The target is a SnoaL-like domain-containing protein from Actinomycetes.

Target sequence: MSAAEVFAQVDRLDPDAMSALLAEDATMVFGNGDPLVGREAILAGNIAFLGYVKGLRHEIRREWTVGDTTVAETDVTYTRRDDKQVTVPAVSIWRVGGDGLITDFRVFYDPAPVFAP

Starting nanobody, numbered sequentially along the chain: QVQLQESGGGLVQAGDSLRLSCAASGRTYLIHRIGWFRQAPGKEREFVAGIKWKSGETHYADFVKGRFTISRDNVKNTVYLQMNSLKPEDTAVYYCAALLLPLRELPEEYFLYWGQGTQVTVSS

Here is the predicted structure of the unmutated complex.
């Protein structure tokens, strides 16, 4: 599953589209945040995310795949609830299981500019 | 959306106890943490205590450690702040607020939904 395929779904801001990429027992971790474990918890977390931003767009800079693991270096543009746009660099890392679904997903970034007053 | 309603504020004497309640309604399954904040006249709002919605894990500001206890009633979707050994400097409007993202940091700007506040006044 390429970075282009993953971020095409993520950028839709549709929790069902995101959930469809994930294994039932998948985990997601954003920055230094608490892990979201299982498809139900991840769905709730993604719905909650929509309360904070109204737009999301990844621009892929570089990508590597080694075995089941993909690393994507991106610039991510958030449209804030006040309609300002904020772009930050982010690295996303995910693993794909034997069924072709994502088993774990991690995002490394600094969220402070997104949530600044 | 999530809605929060504080209650239990009032006028008490120094040394007294008081229990604040924060009733949550709406899409409460989205809540990651509930936090209590307070704002004294002429001061900035400050974090008091927080609790993870699902696990019940708690955090306390250093200035209230040992005197205040935060807890949750899973059936009533209500978070409590038990305040013991109250001091005049605890006088403030107390707010509860909801954090929906799975973040460990608790700055107030990450808390999306806020109650209207309840006044606590501690006289000497």
């Amino acid at each position: 599953m390429s970075a282009a395929e993953v971020f095409a779904q993520v950028d839709r801001l549709d929790p069902d589209a995101m959930s469809a990429l994930l294994a039932e027992d998948a985990t997601m971790v954003f920055g230094n945040g608490d892990p979201l474990v299982g498809r139900e918890a991840i769905l709730a977390g993604n719905i909650a995310f929509l309360g904070y931003v109204k737009g999301l767009r990844h621009e892929i800079r570089r990508e590597w795949t080694v075995g089941d693991t993909t690393v994507a270096e991106t610039d991510v543009t958030y449209t804030r609830r006040d309609d300002k746009q904020v772009t930050v660099p982010a690295v996303s890392i995910w693993r794909v299981g034997g069924d072709g679904l994502i088993t774990d997903f991690r995002v490394f970034y600094d969220p402070a500019p997104v949530f600044a007053p | 959306q999530v809605q929060l309603q504080e209650s239990g504020g009032g006028l008490v004497q120094a040394g007294d106890s008081l229990r604040l309640s924060c009733a949550a309604s709406g899409r409460t399954y989205l809540i990651h943490r509930i936090g209590w904040f307070r704002q004294a006249p002429g001061k900035e709002r400050e974090f008091v205590a927080g609790i993870k919605w699902k696990s019940g894990e708690t955090h306390y500001a250093d200035f209230v450690k040992g005197r205040f206890t935060i807890s949750r009633d899973n059936v009533k979707n209500t978070v409590y702040l038990q305040m013991n050994s109250l001091k005049p400097e605890d006088t403030a409007v107390y707010y509860c607020a909801a954090l929906l993202l799975p973040l460990r940091e608790l700055p107030e700007e990450y808390f999306l939904y806020w109650g209207q506040g309840t006044q606590v006044t501690v006289s000497s």

All structures and outcomes here are computed rather than measured, and real binding may differ.

## Variant 1: L30Y

The nanobody mutation L30Y ranks far lower than the starting design, which remains the incumbent. In CDR1, the leucine rests against the target's helical residues A44 and I47, whereas the tyrosine variant cannot be placed reliably. A long, polar-tipped ring may fit poorly on this small aliphatic patch.

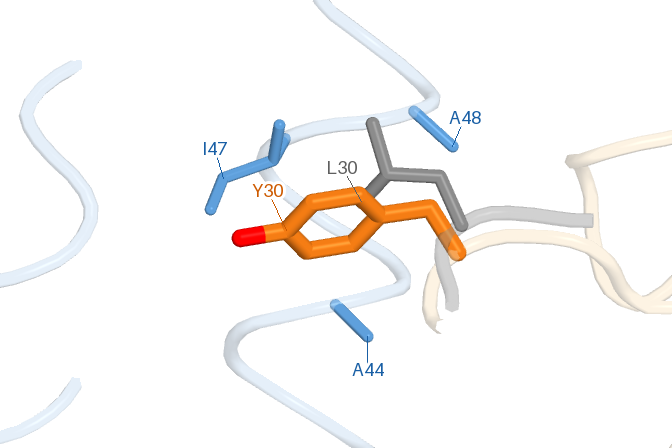
L30Y beside target A44, I47 and A48, with the old side chain gray, the new one orange and target residues blue. Here and below, any dashes link polar atoms that lie close in one sampled model; the description keeps to bonds found in a majority of the models.

## Variant 2: L99F and L112I

This CDR3 pair underperforms heavily in silico. Binder L99 only grazes target Y52, while binder L112 lies against target G51 and Y52. The variant has no dependable binding pose, and either the added ring or the shifted branch could be responsible.

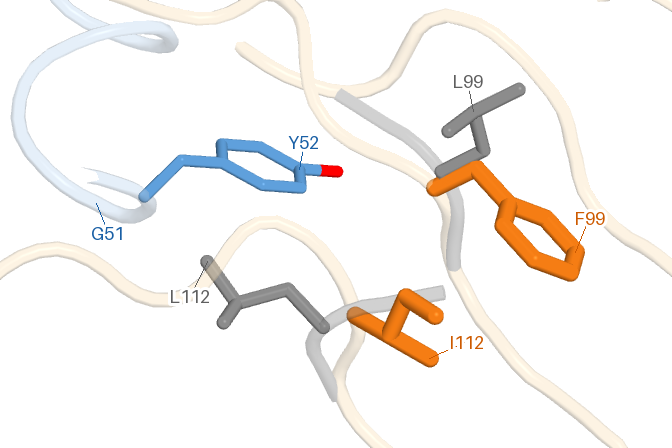
L112I and L99F, overlaid on the earlier design's pose, near target G51 and Y52.

## Variant 3: R33D and L103G

Together, R33D and L103G rank far below the incumbent, with no reliable placement. Binder R33 in CDR1 forms a salt bridge with target D34, which an aspartate would be expected to repel. Binder L103 in CDR3 only brushes target G33 and D34, but glycine could loosen its loop.

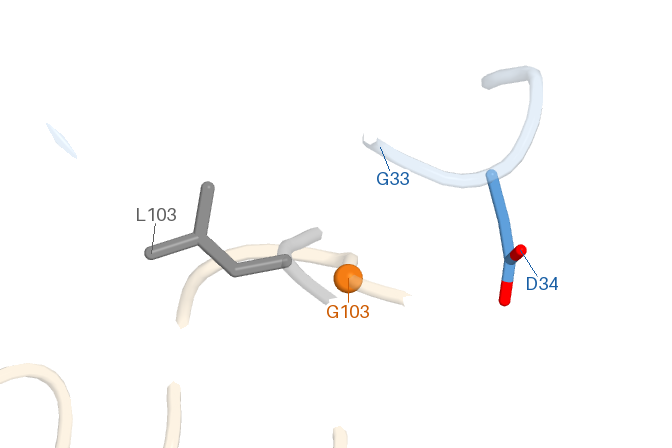
L103G with target G33 and D34.

## Variant 4: H32Q and L103R

The variant carrying H32Q and L103R also ranks much lower. In CDR1, binder H32 lies against target D34 and hydrogen-bonds to it. Glutamine gives up that ring, while arginine adds charge at a marginal CDR3 contact. The resulting pose is too uncertain to separate their effects.

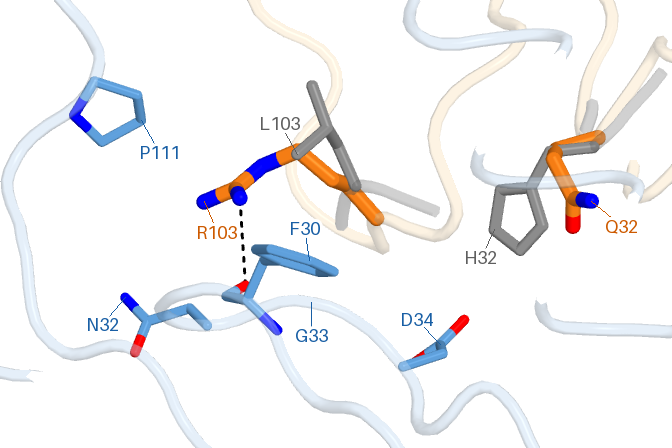
L103R and H32Q near target F30, N32, G33, D34 and P111.

## Variant 5: L101Q and Y110R

Combining L101Q with Y110R in CDR3 lowers the ranking sharply and leaves no credible pose. Binder L101 nestles among target F49, Y52 and F115. Binder Y110 also touches target F115 and has a backbone-mediated hydrogen bond with target Y52. More polar side chains probably suit this aromatic cluster poorly.

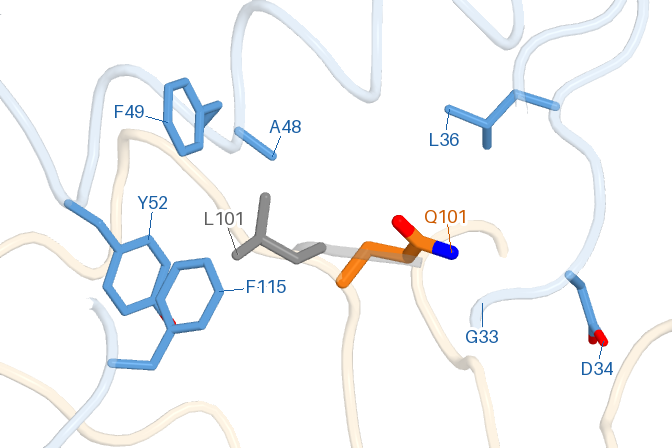
L101Q with target G33, D34, L36, A48, F49, Y52 and F115.

## Variant 6: R27T and L30Y

Paired with R27T, L30Y again underperforms by a wide margin in silico. Binder R27 in CDR1 has only a glancing contact with target I47, and shortening it does not restore a reliable pose. L30Y alone is enough to produce this result.

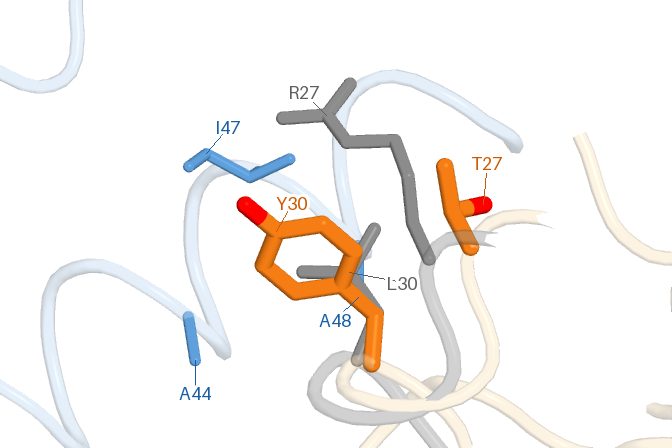
L30Y and R27T near target A44, I47 and A48.

## Variant 7: L103F

L103F outperforms the starting design in silico and becomes the incumbent. Where the leucine skims target G33 and D34, the phenylalanine reaches target F115, and binder L101 gains a contact with target A48. The ring appears to extend the hydrophobic interface, something neither glycine nor arginine would readily do.

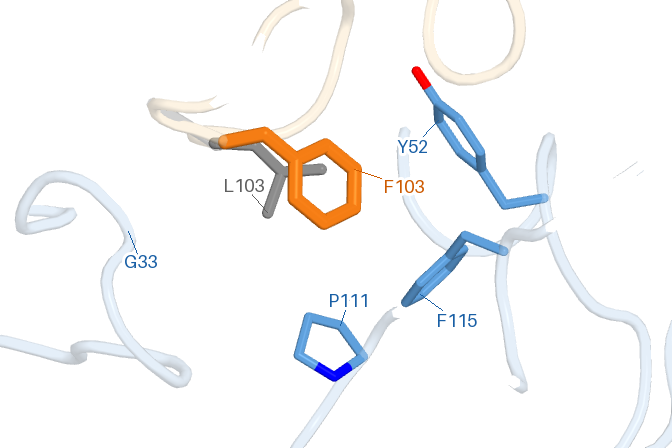
L103F with target G33, Y52, P111 and F115.

## Variant 8: Y29H and L30M

These two CDR1 mutations rank far lower than the L103F incumbent. Histidine loses binder Y29's contact with target A44, although methionine keeps target A44 and I47 and adds A48. Two CDR3 hydrogen bonds also disappear, from binder L100 to target Y52 and from binder R104 to the backbone of target N32. Changes in CDR1 may therefore affect how CDR3 sits.

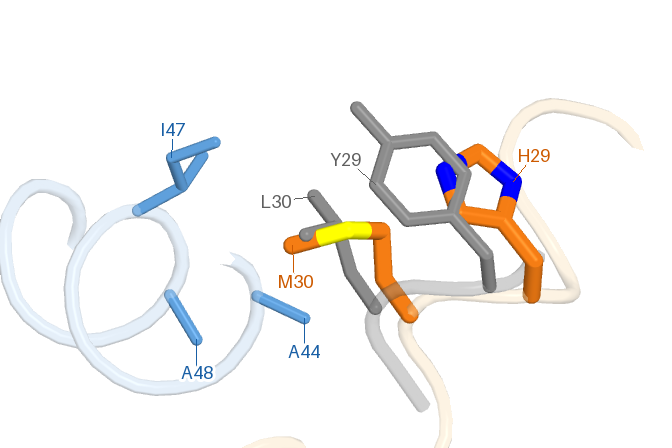
L30M and Y29H beside target A44, I47 and A48.

## Variant 9: P102Y

P102Y drops far down the ranking. Like the CDR3 proline, tyrosine contacts target D34 and L36 and makes a main-chain hydrogen bond with D34. Elsewhere, binder F103 gains target P111, but binder Y29 leaves target A44 and binder R104 loses its bond to target N32. The local contacts do not explain the decline; proline's rigidity may help shape the loop.

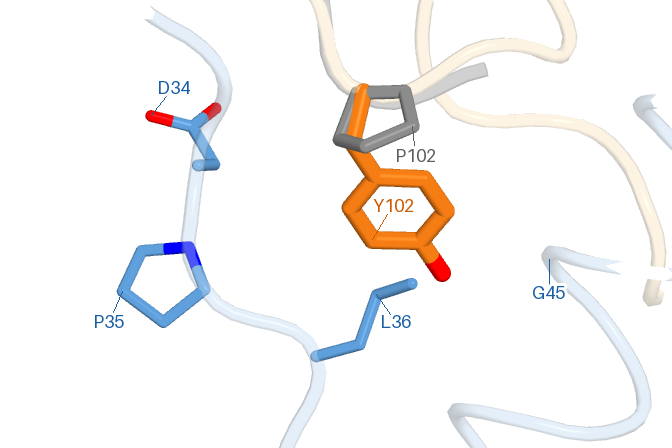
P102Y with target D34, P35, L36 and G45.

## Variant 10: L101F

With L101F, the design ranks lower. The ring keeps target F49 and Y52 but exchanges A48 and F115 for F30 and G45, while binder F103 picks up target Y52. The site accommodates an aromatic group, yet leucine seems to match its shape better.

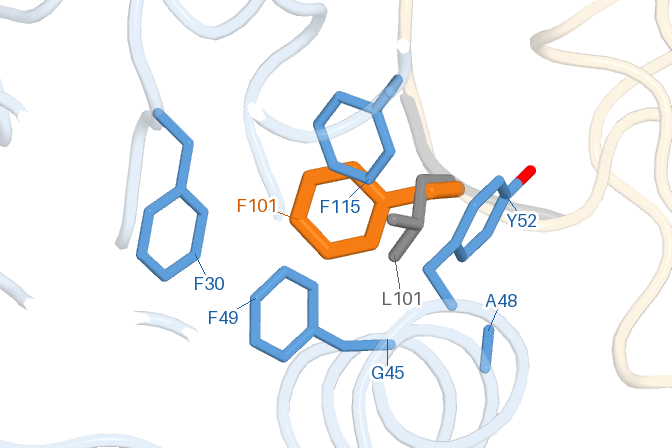
L101F among target F30, G45, A48, F49, Y52 and F115.

## Variant 11: L30E and L101Y

L30E with L101Y underperforms severely in silico. Glutamate loses target A44 and scarcely reaches I47, and binder Y29 also leaves target A44. Binder Y101 contacts the same residues as the phenylalanine in variant 10. The charge or the added hydroxyl, both on nonpolar surfaces, could explain the steeper fall.

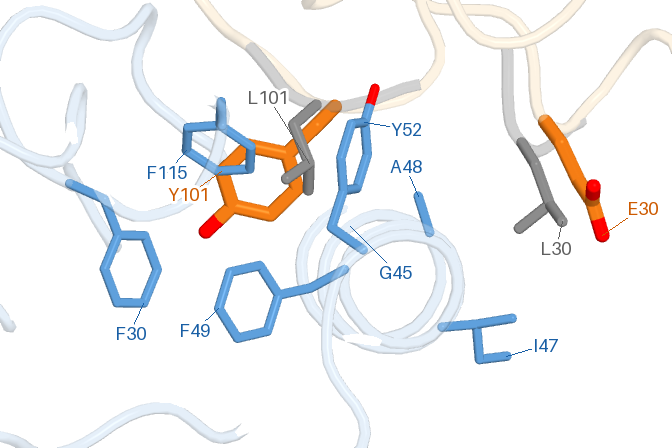
L101Y and L30E with target F30, G45, I47, A48, F49, Y52 and F115.

## Variant 12: L101I

The isomeric swap L101I ranks below the incumbent. Isoleucine retains target Y52 and F115 but loses A48 and F49. Binder R104 gives up its contact with target G33 and its bond to N32, though binder F103 gains target P111. Branching nearer the backbone apparently fills the site less well.

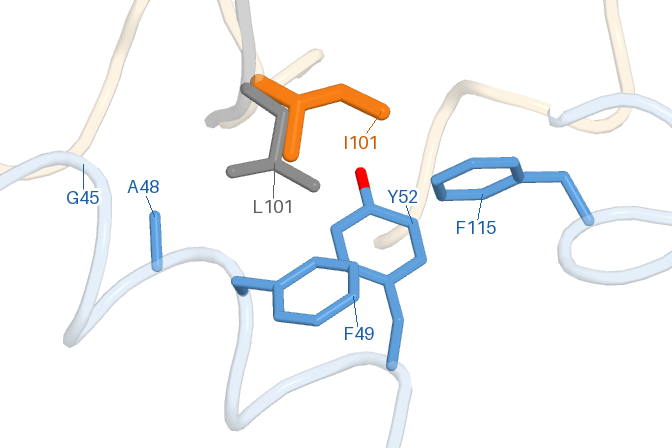
L101I with target G45, A48, F49, Y52 and F115.

## Variant 13: L30V and L100T

L30V and L100T together rank much lower. Valine reaches target I47 but no longer A44. In CDR3, binder L100 lies against target A48 and Y52, with a backbone-mediated hydrogen bond to the latter, whereas threonine only grazes both. Binder Y29 and R104 also lose their links to target A44 and the N32 backbone, respectively. Both replacements may be too short.

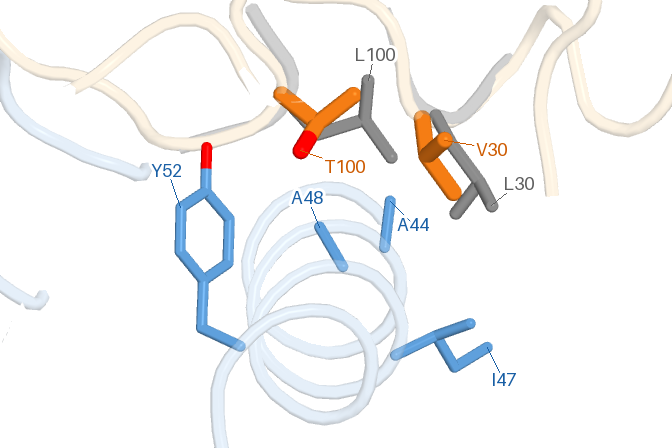
L30V and L100T beside target A44, I47, A48 and Y52.

## Variant 14: Y29W and L99Y

A large fall in rank follows Y29W and L99Y. In the incumbent, binder Y29 touches target A44 and binder L99 brushes target Y52; the variant has no trustworthy pose. Both variants with a ring at binder position 99 fare badly, but neither isolates that mutation.

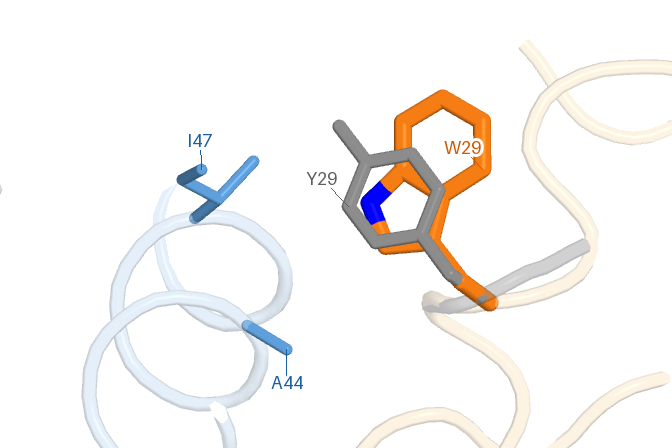
Y29W near target A44 and I47.

## Variant 15: L101D

L101D ranks far lower and cannot be placed with confidence. It puts a carboxylate where leucine meets target A48, F49, Y52 and F115. Burying a charge there is probably costlier than the imperfect hydrophobic fit of phenylalanine or isoleucine.

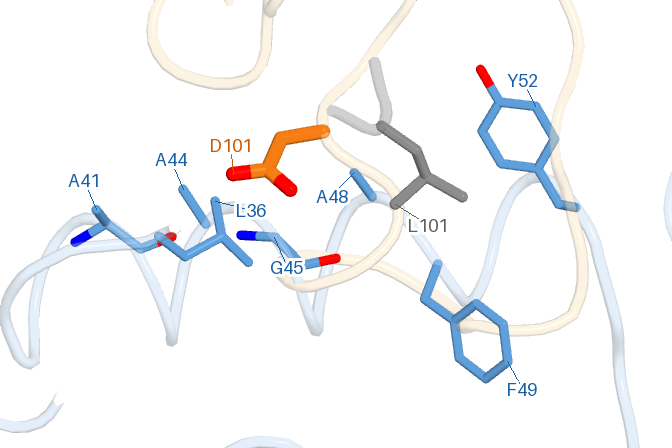
L101D, overlaid on the earlier design's pose, with target L36, A41, A44, G45, A48, F49 and Y52.

## Variant 16: H32Y and P107F

H32Y with P107F outperforms the incumbent in silico and replaces it, with L103F retained. Like histidine, tyrosine lies against target D34 and hydrogen-bonds to it. Binder position 107 in CDR3 makes no consistent target contact before or after. Binder E105 gains a hydrogen bond to target N32, while binder Y29 leaves target A44, so that contact seems dispensable. A subtle repositioning of the loops may help, but neither mutation can be credited alone.

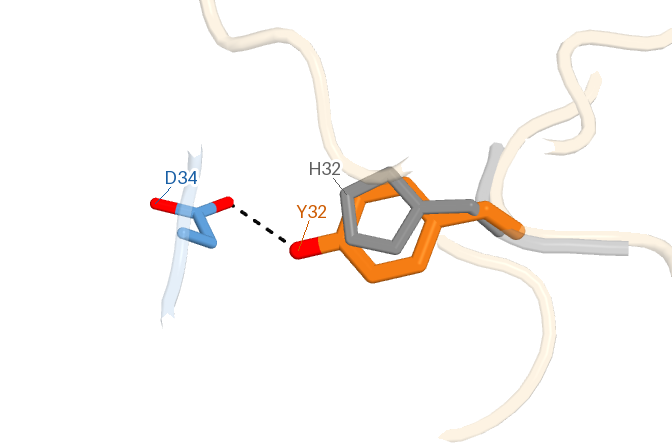
H32Y beside target D34.

## Variant 17: L101Q and F103W

Against the new incumbent, L101Q with F103W ranks far lower. Glutamine hydrogen-bonds to the backbone of target G45 and keeps F49 and Y52, but loses A48 and F115. Tryptophan holds target F115 and adds Y52, while binder E109 loses target P117. The new hydrogen bond probably cannot repay the lost hydrophobic packing, although tryptophan may also contribute to the fall.

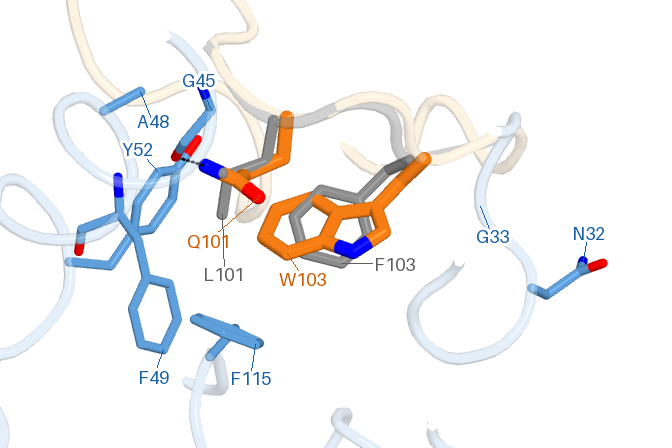
L101Q and F103W with target N32, G33, G45, A48, F49, Y52 and F115.

## Variant 18: E57S

E57S ranks about level with the incumbent and is not carried forward. Neither side chain at this CDR2 position engages the target consistently, which fits the neutral outcome.

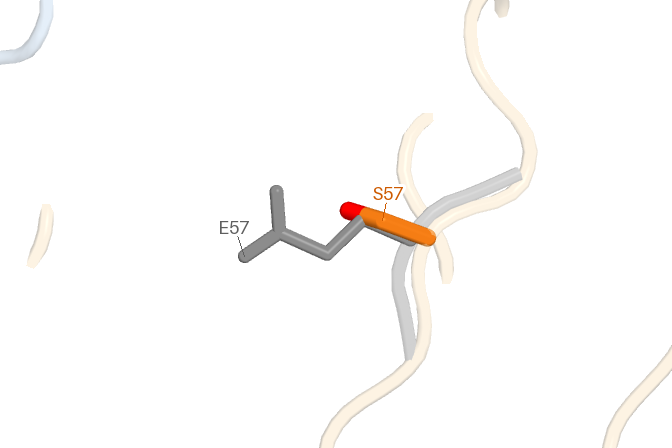
E57S, with no target residue close enough to be drawn.

## Final design and target preferences

The best design overall is variant 16, carrying H32Y, L103F and P107F. It ranks far higher than the starting nanobody, and its interface is predicted with confidence.

Final sequence: QVQLQESGGGLVQAGDSLRLSCAASGRTYLIYRIGWFRQAPGKEREFVAGIKWKSGETHYADFVKGRFTISRDNVKNTVYLQMNSLKPEDTAVYYCAALLLPFRELFEEYFLYWGQGTQVTVSS

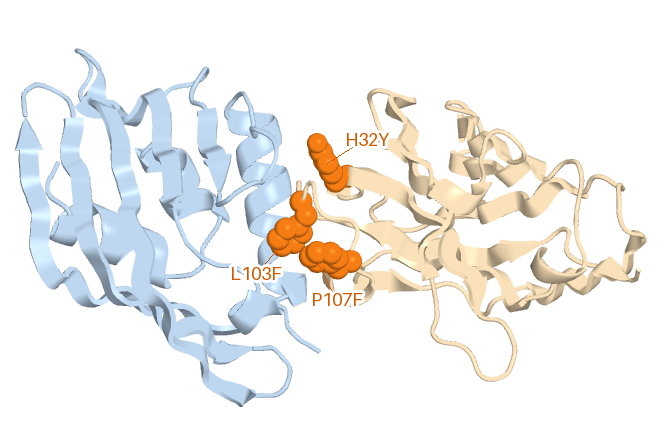
The final complex, with the target pale blue, the binder pale orange and side chains that differ from the start as orange spheres.

The predictions favor close hydrophobic packing against the target's helical surface. Binder L101 fits among target A48, F49, Y52 and F115, and even its hydrophobic replacements rank lower. Phenylalanine at binder position 103 extends the contact with target F115, and binder L100, Y110 and L112 surround target Y52. Binder L30 covers target A44 and I47, and no variant replacing it holds its rank, although only tyrosine is tested alone.

At the target's N32–D34 loop, the predictions favor hydrogen-bond donors and positive charge. Target D34 forms salt bridges with binder K52 and R104 and hydrogen bonds with binder Y32 and the backbone of P102, while binder R104 and E105 bond to target N32.

The modelled results argue against polar or charged side chains at binder position 101, tyrosine at positions 30 or 102 and, less certainly, shorter side chains at 30 and 100 or an acid facing target D34.